# Substitutions in a minibinder against a RelE/ParE family toxin

The target was a type II toxin-antitoxin system RelE/ParE family toxin from Bacillota: MKFQIELTERADRDLRNIFLYIALDLGSSKNAEKQVNRLWTAIHSLNELPERYRRYEKEPWYSRGIRIFPIDNYVALYIPYTEEQIVRIVMIMYSGRDISEQLNMV

The starting design was a 77-residue minibinder: DKENLINTIAYALRNIEGAYDQVEEIVSKHGDNVSEEARERLKELVEAKDAEEIGKLLAEVLSEDEFKAVIRELMQQ

In silico complex, binder last:
């Protein structure tokens, strides 16, 4: 049973900003491509068994179903909607960032 | 470095929907001293969808800061 992956405008922008940081600030378009491709592939793997990763335990995000998917030095925050068979990718951030702080900014 | 910037904009052109349609306007916005001849050459390369040659042209006519600004705007549509 496969879920459809839906990136929010924020998640799409996050991927573009990760690429830009690695390509322009770190100076490696090759590494930027590799990282974004790994992130893209990983988040699309959520089309199966999207409830396999833990929920974020702080409210209101726990009740909203936010889950945390670690990928390399990043985390993808997402919500599976089982009835609709959609996985919504909410944002993608460096794993050292404060999740609650970032979620409150949206 | 020039090679990194050329590779970066080529990636953006190949992978961002509508990037070829927007690059001339974005270059016009950020390039202070881009000649009419360079703008015409850019138009030809856009029509040919020659991402590498676009990158080489921009490396010739834009400063590094201008080139980065073009890339950032193209990617953050």

The site was a mostly helical stretch of the target, where the hydrophobic Phe19, Leu20, Ala23 and Leu24 lay between Arg13, Arg16 and Asn17 at one end and Asp25, the Gly27–Ser28 loop, Ser29 and Glu33 at the other. The binder faced it with helices 1 and 5 and the loop residue Ile16.

Nothing was measured, so all structures and binding outcomes here are computed predictions. Each round made substitutions in the parent, the best design up to that point, and was judged against it.

## Helix 1 and target Phe19

Round 1 made Tyr11Asn, which was predicted to destabilize the complex severely. Tyr11, in helix 1, had rested against target Phe19 and Glu33, and without it the binder could not be placed with confidence. A short, polar amide probably could not replace the broad surface of the ring.

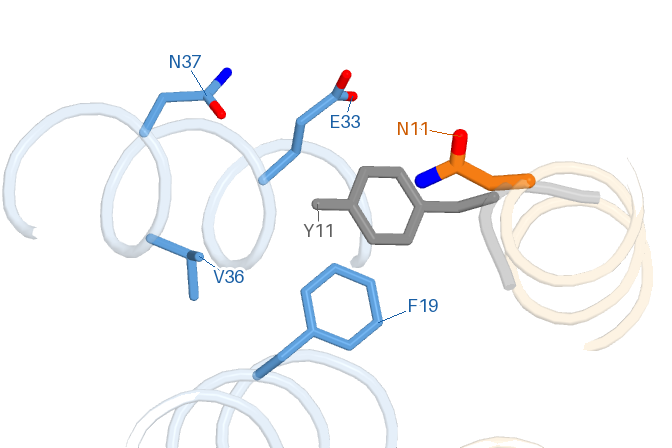
Tyr11Asn, with the old side chain in gray, the new one in orange, and target Phe19, Glu33, Val36 and Asn37 in blue. These views use one predicted model apiece and draw its polar contacts as dashes; the text follows the consensus of the predictions, so the two can differ.

Round 2 combined Thr8Lys with Gln77Glu and gave a far poorer predicted binder. Thr8 had sat against target Phe19 and Leu24, while the terminal Gln77 only grazed target Arg16. No reliable binding mode emerged. A long, charged lysine on hydrophobic surface seemed the likelier cause, though it was not tested alone.

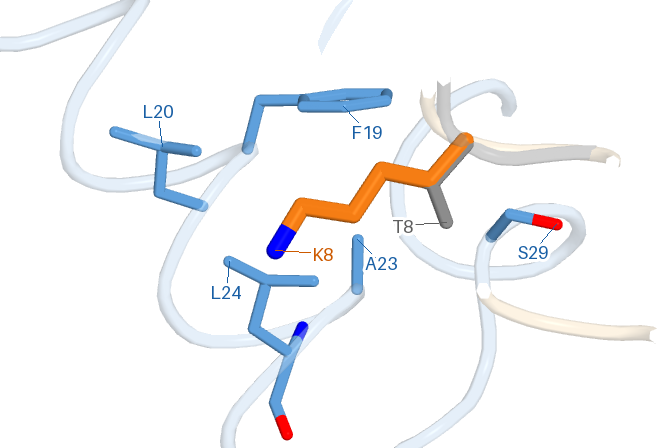
Thr8Lys, overlaid on the parent's pose, near target Phe19, Ala23 and Leu24.

In round 3, Tyr11Met and Ile16Asp were together predicted to be harmless, but brought no gain, so the parent stayed. Met11 kept the contacts with target Phe19 and Glu33 and added Ser29, suggesting that a flexible hydrophobic chain could stand in for the ring. Asp16 lost the isoleucine's contact with target Arg16 and formed no lasting salt bridge despite its opposite charge.

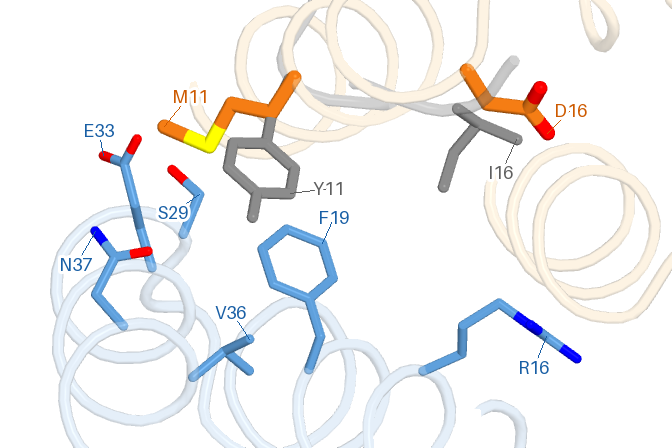
Tyr11Met and Ile16Asp with target Arg16, Phe19, Ser29 and Glu33.

## Helix 5 and the target's leucines

Round 4 tried Arg72Lys, which was predicted to be neutral and was not kept. Lysine still lay against target Leu24, but the salt bridge to target Asp25 disappeared, as did the packing of binder Met75 against target Arg16. The salt bridge therefore appeared dispensable, at least with a long, positive side chain in place.

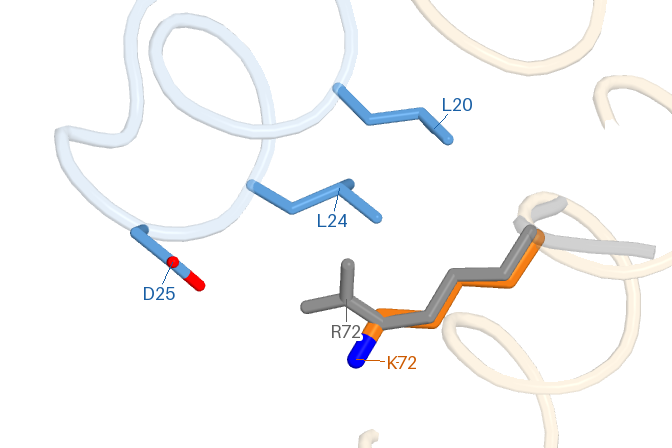
Arg72Lys beside target Leu20, Leu24 and Asp25.

Round 5 paired Thr8Val with Met75Arg, and the prediction was a greatly destabilized complex. Met75 had nestled among target Arg16, Phe19 and Leu20, with a backbone hydrogen bond to Arg16. The variant had no dependable pose. Arginine would bring charge onto hydrophobic surface beside another positive residue, although the valine may have contributed too.

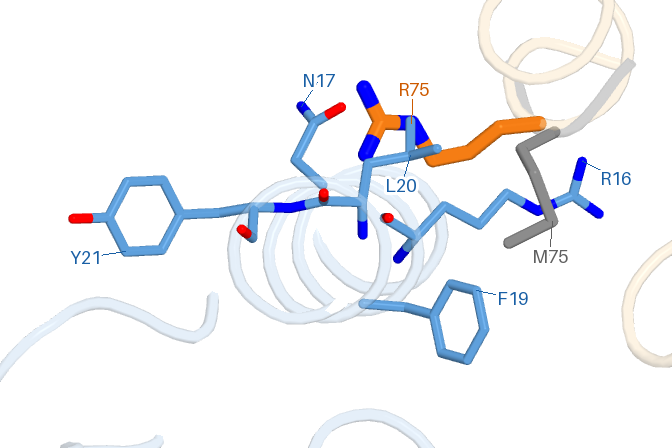
Met75Arg, superposed on the parent's pose, with target Arg16, Phe19 and Leu20.

## The contact face of helix 1

Round 6 introduced Thr8Ala, which was predicted to stabilize the complex, and this variant became the parent. Alanine kept the contact with target Phe19 and gave up that with Leu24, while binder Asn4 gained a backbone hydrogen bond to target Ser29. The smaller side chain may have let helix 1 settle more snugly.

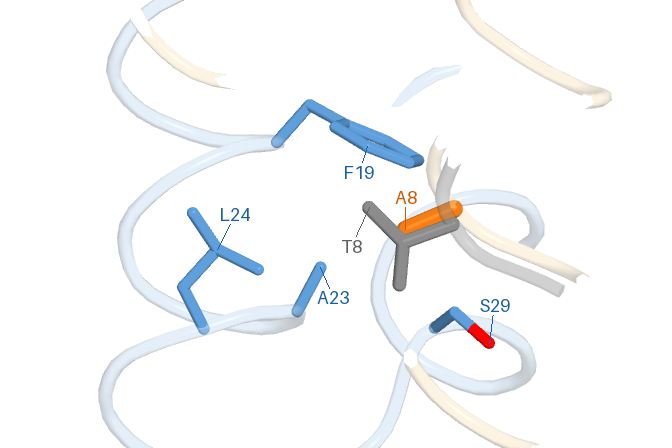
Thr8Ala facing target Phe19, Ala23, Leu24 and Ser29.

Tyr11Trp and Arg72Glu, in round 7, made a poorer predicted binder. Tryptophan retained target Phe19 and Glu33 and also reached Val36. Glu72 still touched target Leu24 but lost the salt bridge to Asp25, whose charge it now shared. Binder Lys68 and Gln76 also came away from target Leu24 and Leu20, respectively. Those losses suggested a loosened helix 5, for which either substitution could have been responsible.

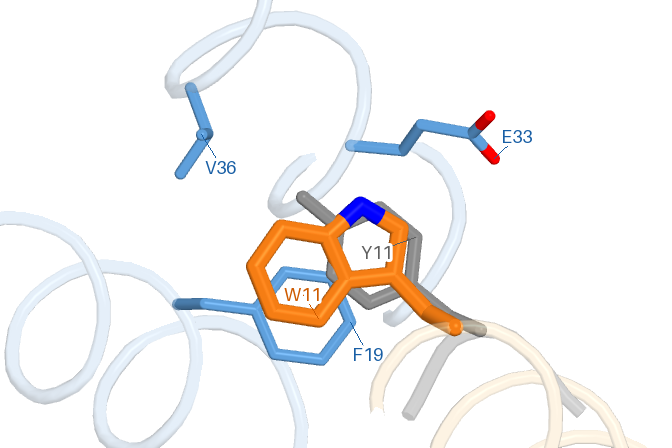
Tyr11Trp with target Phe19, Glu33 and Val36.

Round 8 tested Ala8Ile, predicted to be very harmful. Isoleucine met target Ala23, Leu24 and Ser29 instead of Phe19. Binder Asn4 lost its contact with target Gly27 and its new backbone hydrogen bond to Ser29, and binder Lys68 left target Leu24. The branched side chain probably acted as a wedge where there was little room.

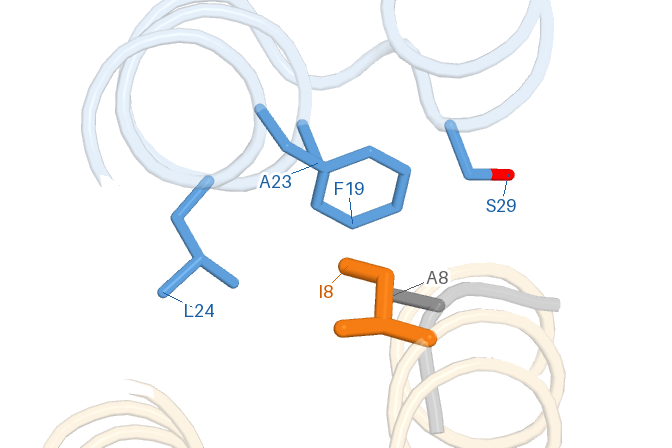
Ala8Ile among target Phe19, Ala23, Leu24 and Ser29.

## Around target Arg13 and Arg16

In round 9, Ile16Arg was predicted to be harmless, though no better, and the parent stood. Like isoleucine, the arginine leaned on target Arg16, now bringing two positive charges close. That this loop position had accepted either charge suggested that it contributed little.

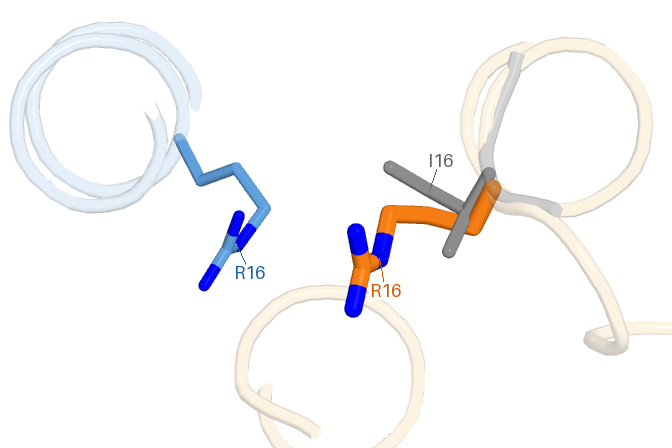
Binder Ile16Arg next to target Arg16.

Round 10 brought Gln22Asn and Gln76Leu, giving a better predicted binder, and both were carried forward. Position 22, in helix 2, had no persistent target contact before or after. At the end of helix 5, Leu76 kept the glutamine's contact with target Leu20 and added Arg13, and binder Arg72 now reached target Leu20 as well. Better hydrophobic cover of that leucine was a plausible explanation, but neither substitution was isolated.

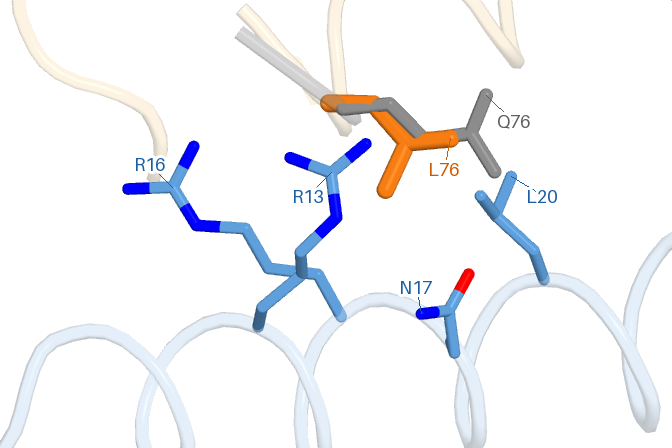
Gln76Leu with target Arg13, Arg16, Asn17 and Leu20.

Ile16Leu and Leu76Phe followed in round 11 and were predicted to destabilize the complex greatly. Leu16 still touched target Arg16, while Phe76 added target Arg16 and Asn17 to the existing contacts with Arg13 and Leu20. The contacts did not explain the loss, though a rigid ring may have suited this polar edge poorly.

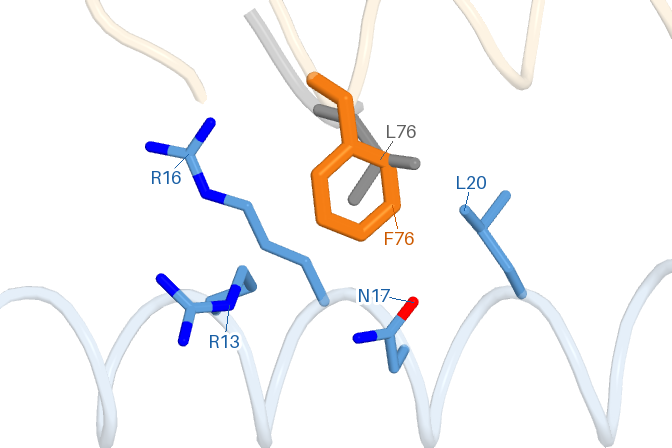
Leu76Phe with target Arg13, Arg16, Asn17 and Leu20.

## From target Leu24 to Ser29

Round 12 joined Asn4Ser to Ile16Pro, yielding a much poorer predicted binder. Asn4, early in helix 1, had hydrogen-bonded to the backbone of target Ala23 and Ser29. The shorter serine bonded to target Gly27 and Ser29 but no longer to Ala23, and Pro16 only brushed target Arg16. A new salt bridge from binder Arg14 to target Glu33 and a hydrogen bond from binder Lys68 to the backbone of target Leu24 did not compensate. Either the amide's lost reach or proline's constraint on the loop could have been the cause.

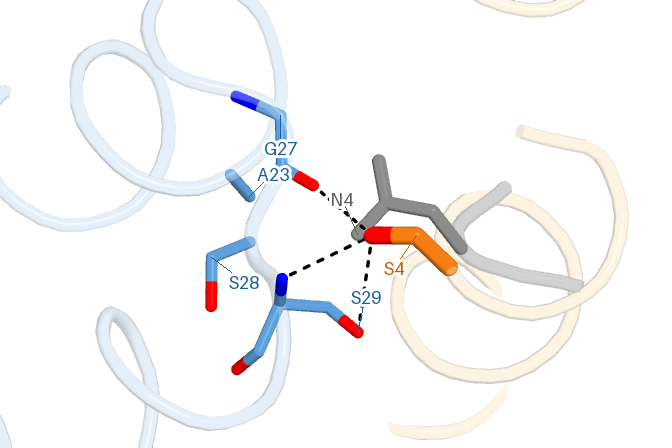
Asn4Ser beside target Ala23, Gly27, Ser28 and Ser29.

Arg72Trp, in round 13, was predicted to be harmful. In this parent the arginine spanned target Leu20 and Leu24, whereas tryptophan touched only Leu20. A long, flexible chain apparently followed the two leucines better than a bulky ring did.

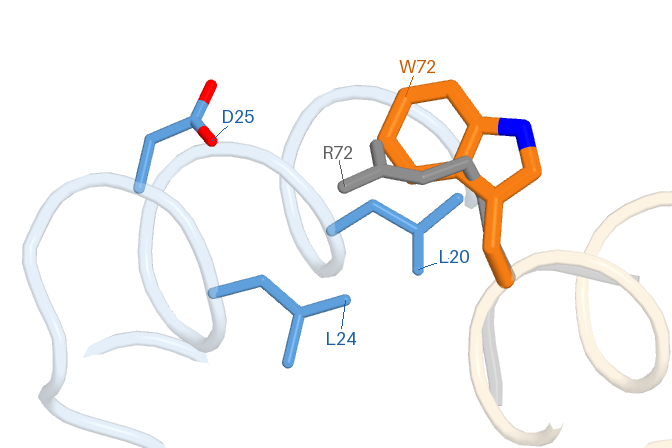
Arg72Trp near target Leu20, Leu24 and Asp25.

Round 14 combined Ile16Leu with Lys68Gln, and the result was a poorer predicted binder. Leu16 made only glancing contact with target Arg16, and Gln68, in helix 5, lay against target Leu24 as lysine had. These small differences left the cause unclear.

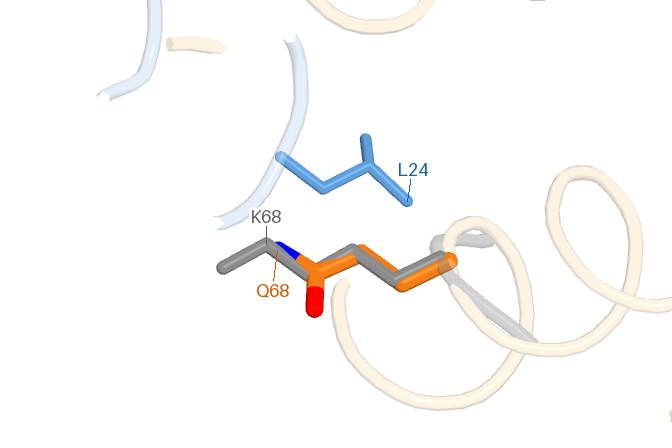
Lys68Gln beside target Leu24.

## Beside target Phe19 and Glu33

Round 15 made Tyr11Gly, which was predicted to destabilize the complex sharply. Glycine held neither target Phe19 nor Glu33, and binder Ala8 and Ile16 also lost touch with target Phe19 and Arg16, respectively. Taken with the asparagine result, this suggested that helix 1 needed substantial nonpolar surface here.

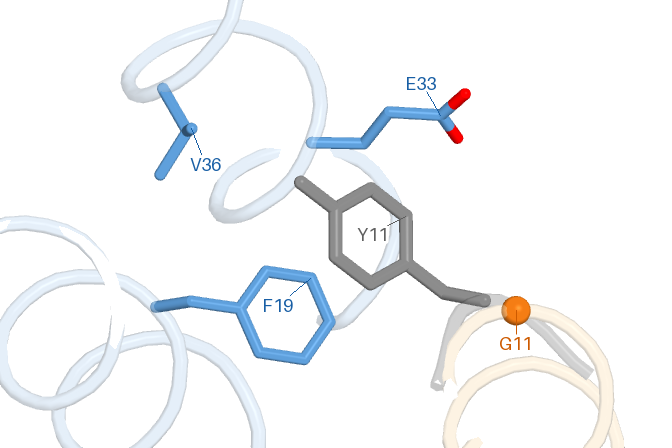
Tyr11Gly with target Phe19, Glu33 and Val36.

Round 16 made Tyr11Phe and Val61Thr, which were predicted to be helpful, and both entered the parent. Phenylalanine met target Phe19 and Glu33 just as tyrosine had, and position 61, in helix 4, had no sustained target contact in either form. Removing the hydroxyl may have suited the hydrophobic patch, but the contacts neither explained the gain nor assigned it to one substitution.

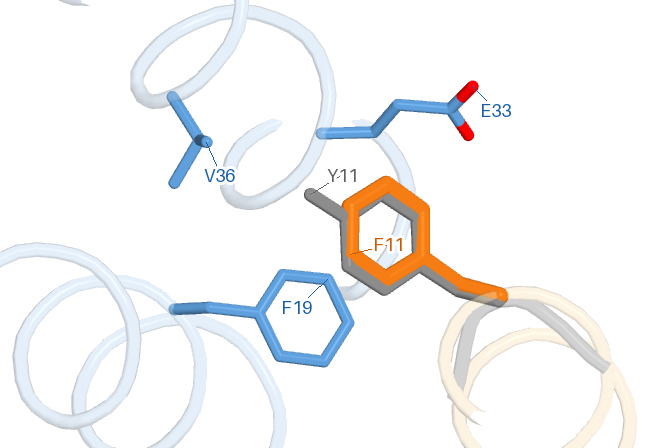
Tyr11Phe with target Phe19, Glu33 and Val36.

In round 17, Phe11Tyr with Arg72Asn gave a poorer predicted binder. The ring at position 11 kept the same partners. Asn72 retained target Leu20 but lost Leu24 and the salt bridge to Asp25, probably because it was too short. The restored hydroxyl may also have cost something.

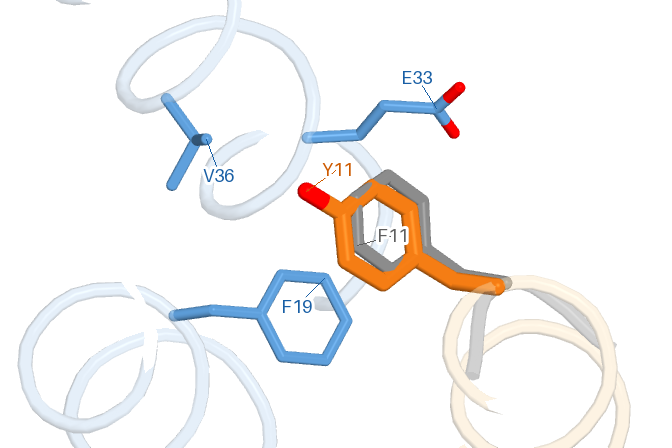
Phe11Tyr with target Phe19, Glu33 and Val36.

## The middle of the hydrophobic patch

Round 18 tested Met75Glu, predicted to be highly harmful. Glutamate touched target Asn17 and Leu20, giving up the methionine's interactions with Arg16 and Phe19. Helix 1 was affected too. Binder Ala8 left target Phe19, and binder Asn4 lost hydrogen bonds to target Ala23 and Ser29 while gaining one to Gly27. Binder Asn7 also engaged target Ser29. A carboxylate on this nonpolar surface probably forced the whole binder to shift.

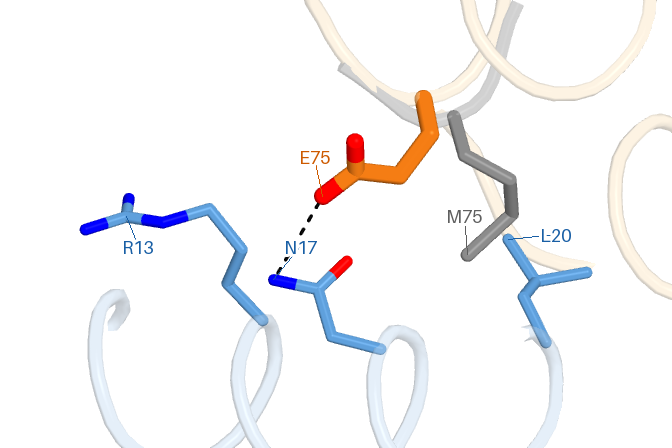
Met75Glu, with the parent overlaid on the variant's pose, near target Arg13, Asn17 and Leu20.

Ala8Pro and Arg72Asn, in round 19, were predicted to destabilize the complex severely. Ala8 had touched target Phe19, and Arg72 had engaged target Leu20, Leu24 and Asp25, but the variant could not be positioned reliably. Proline lacks the backbone NH that a helix uses for hydrogen bonding, so it may have distorted helix 1, adding to any cost of shortening residue 72.

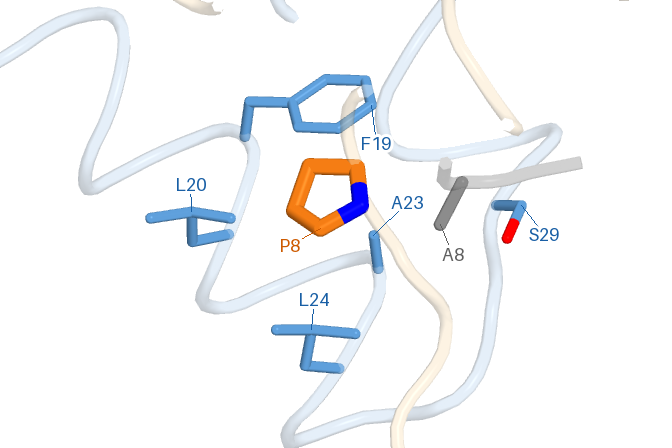
Ala8Pro near target Phe19, Ala23 and Leu24.

## The interface as a whole

The best design came from round 16 and carried Thr8Ala, Tyr11Phe, Gln22Asn, Val61Thr and Gln76Leu. It was a far better predicted binder than the starting design, with a confidently modelled interface.

Its sequence was: DKENLINAIAFALRNIEGAYDNVEEIVSKHGDNVSEEARERLKELVEAKDAEEIGKLLAETLSEDEFKAVIRELMLQ

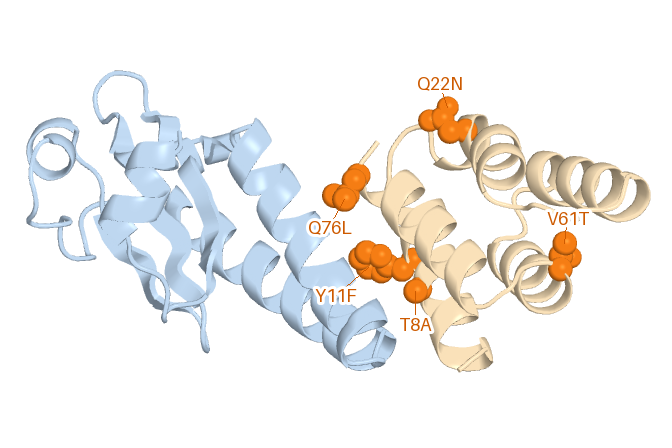
The final complex, with the target in pale blue, the binder in pale orange and the side chains that differ from the start as orange spheres.

The predictions favored a binder that covered target Phe19, Leu20 and Leu24 with closely fitted nonpolar surface. Binder positions 8, 11 and 75 formed the center, with a small alanine at 8, a sizeable hydrophobic residue at 11 and methionine at 75. The best design had phenylalanine at 11, though tyrosine and methionine also served. Around them, the favored arrangement had leucine at 76 on target Leu20, a long, positive side chain at 72, and Lys68 and the unvaried Ile71 on target Leu24. Binder Asn4 supplied hydrogen bonds on either side of the target's loop, while position 16 tolerated either charge.

Single substitutions argued against bulk at 8, a small or short polar residue at 11, tryptophan at 72 and negative charge at 75. With less certainty, because they came in pairs, the predictions also disfavored serine at 4, lysine or valine at 8, proline at 8 or 16, leucine at 16, glutamine at 68, glutamate or asparagine at 72, arginine at 75 and phenylalanine at 76.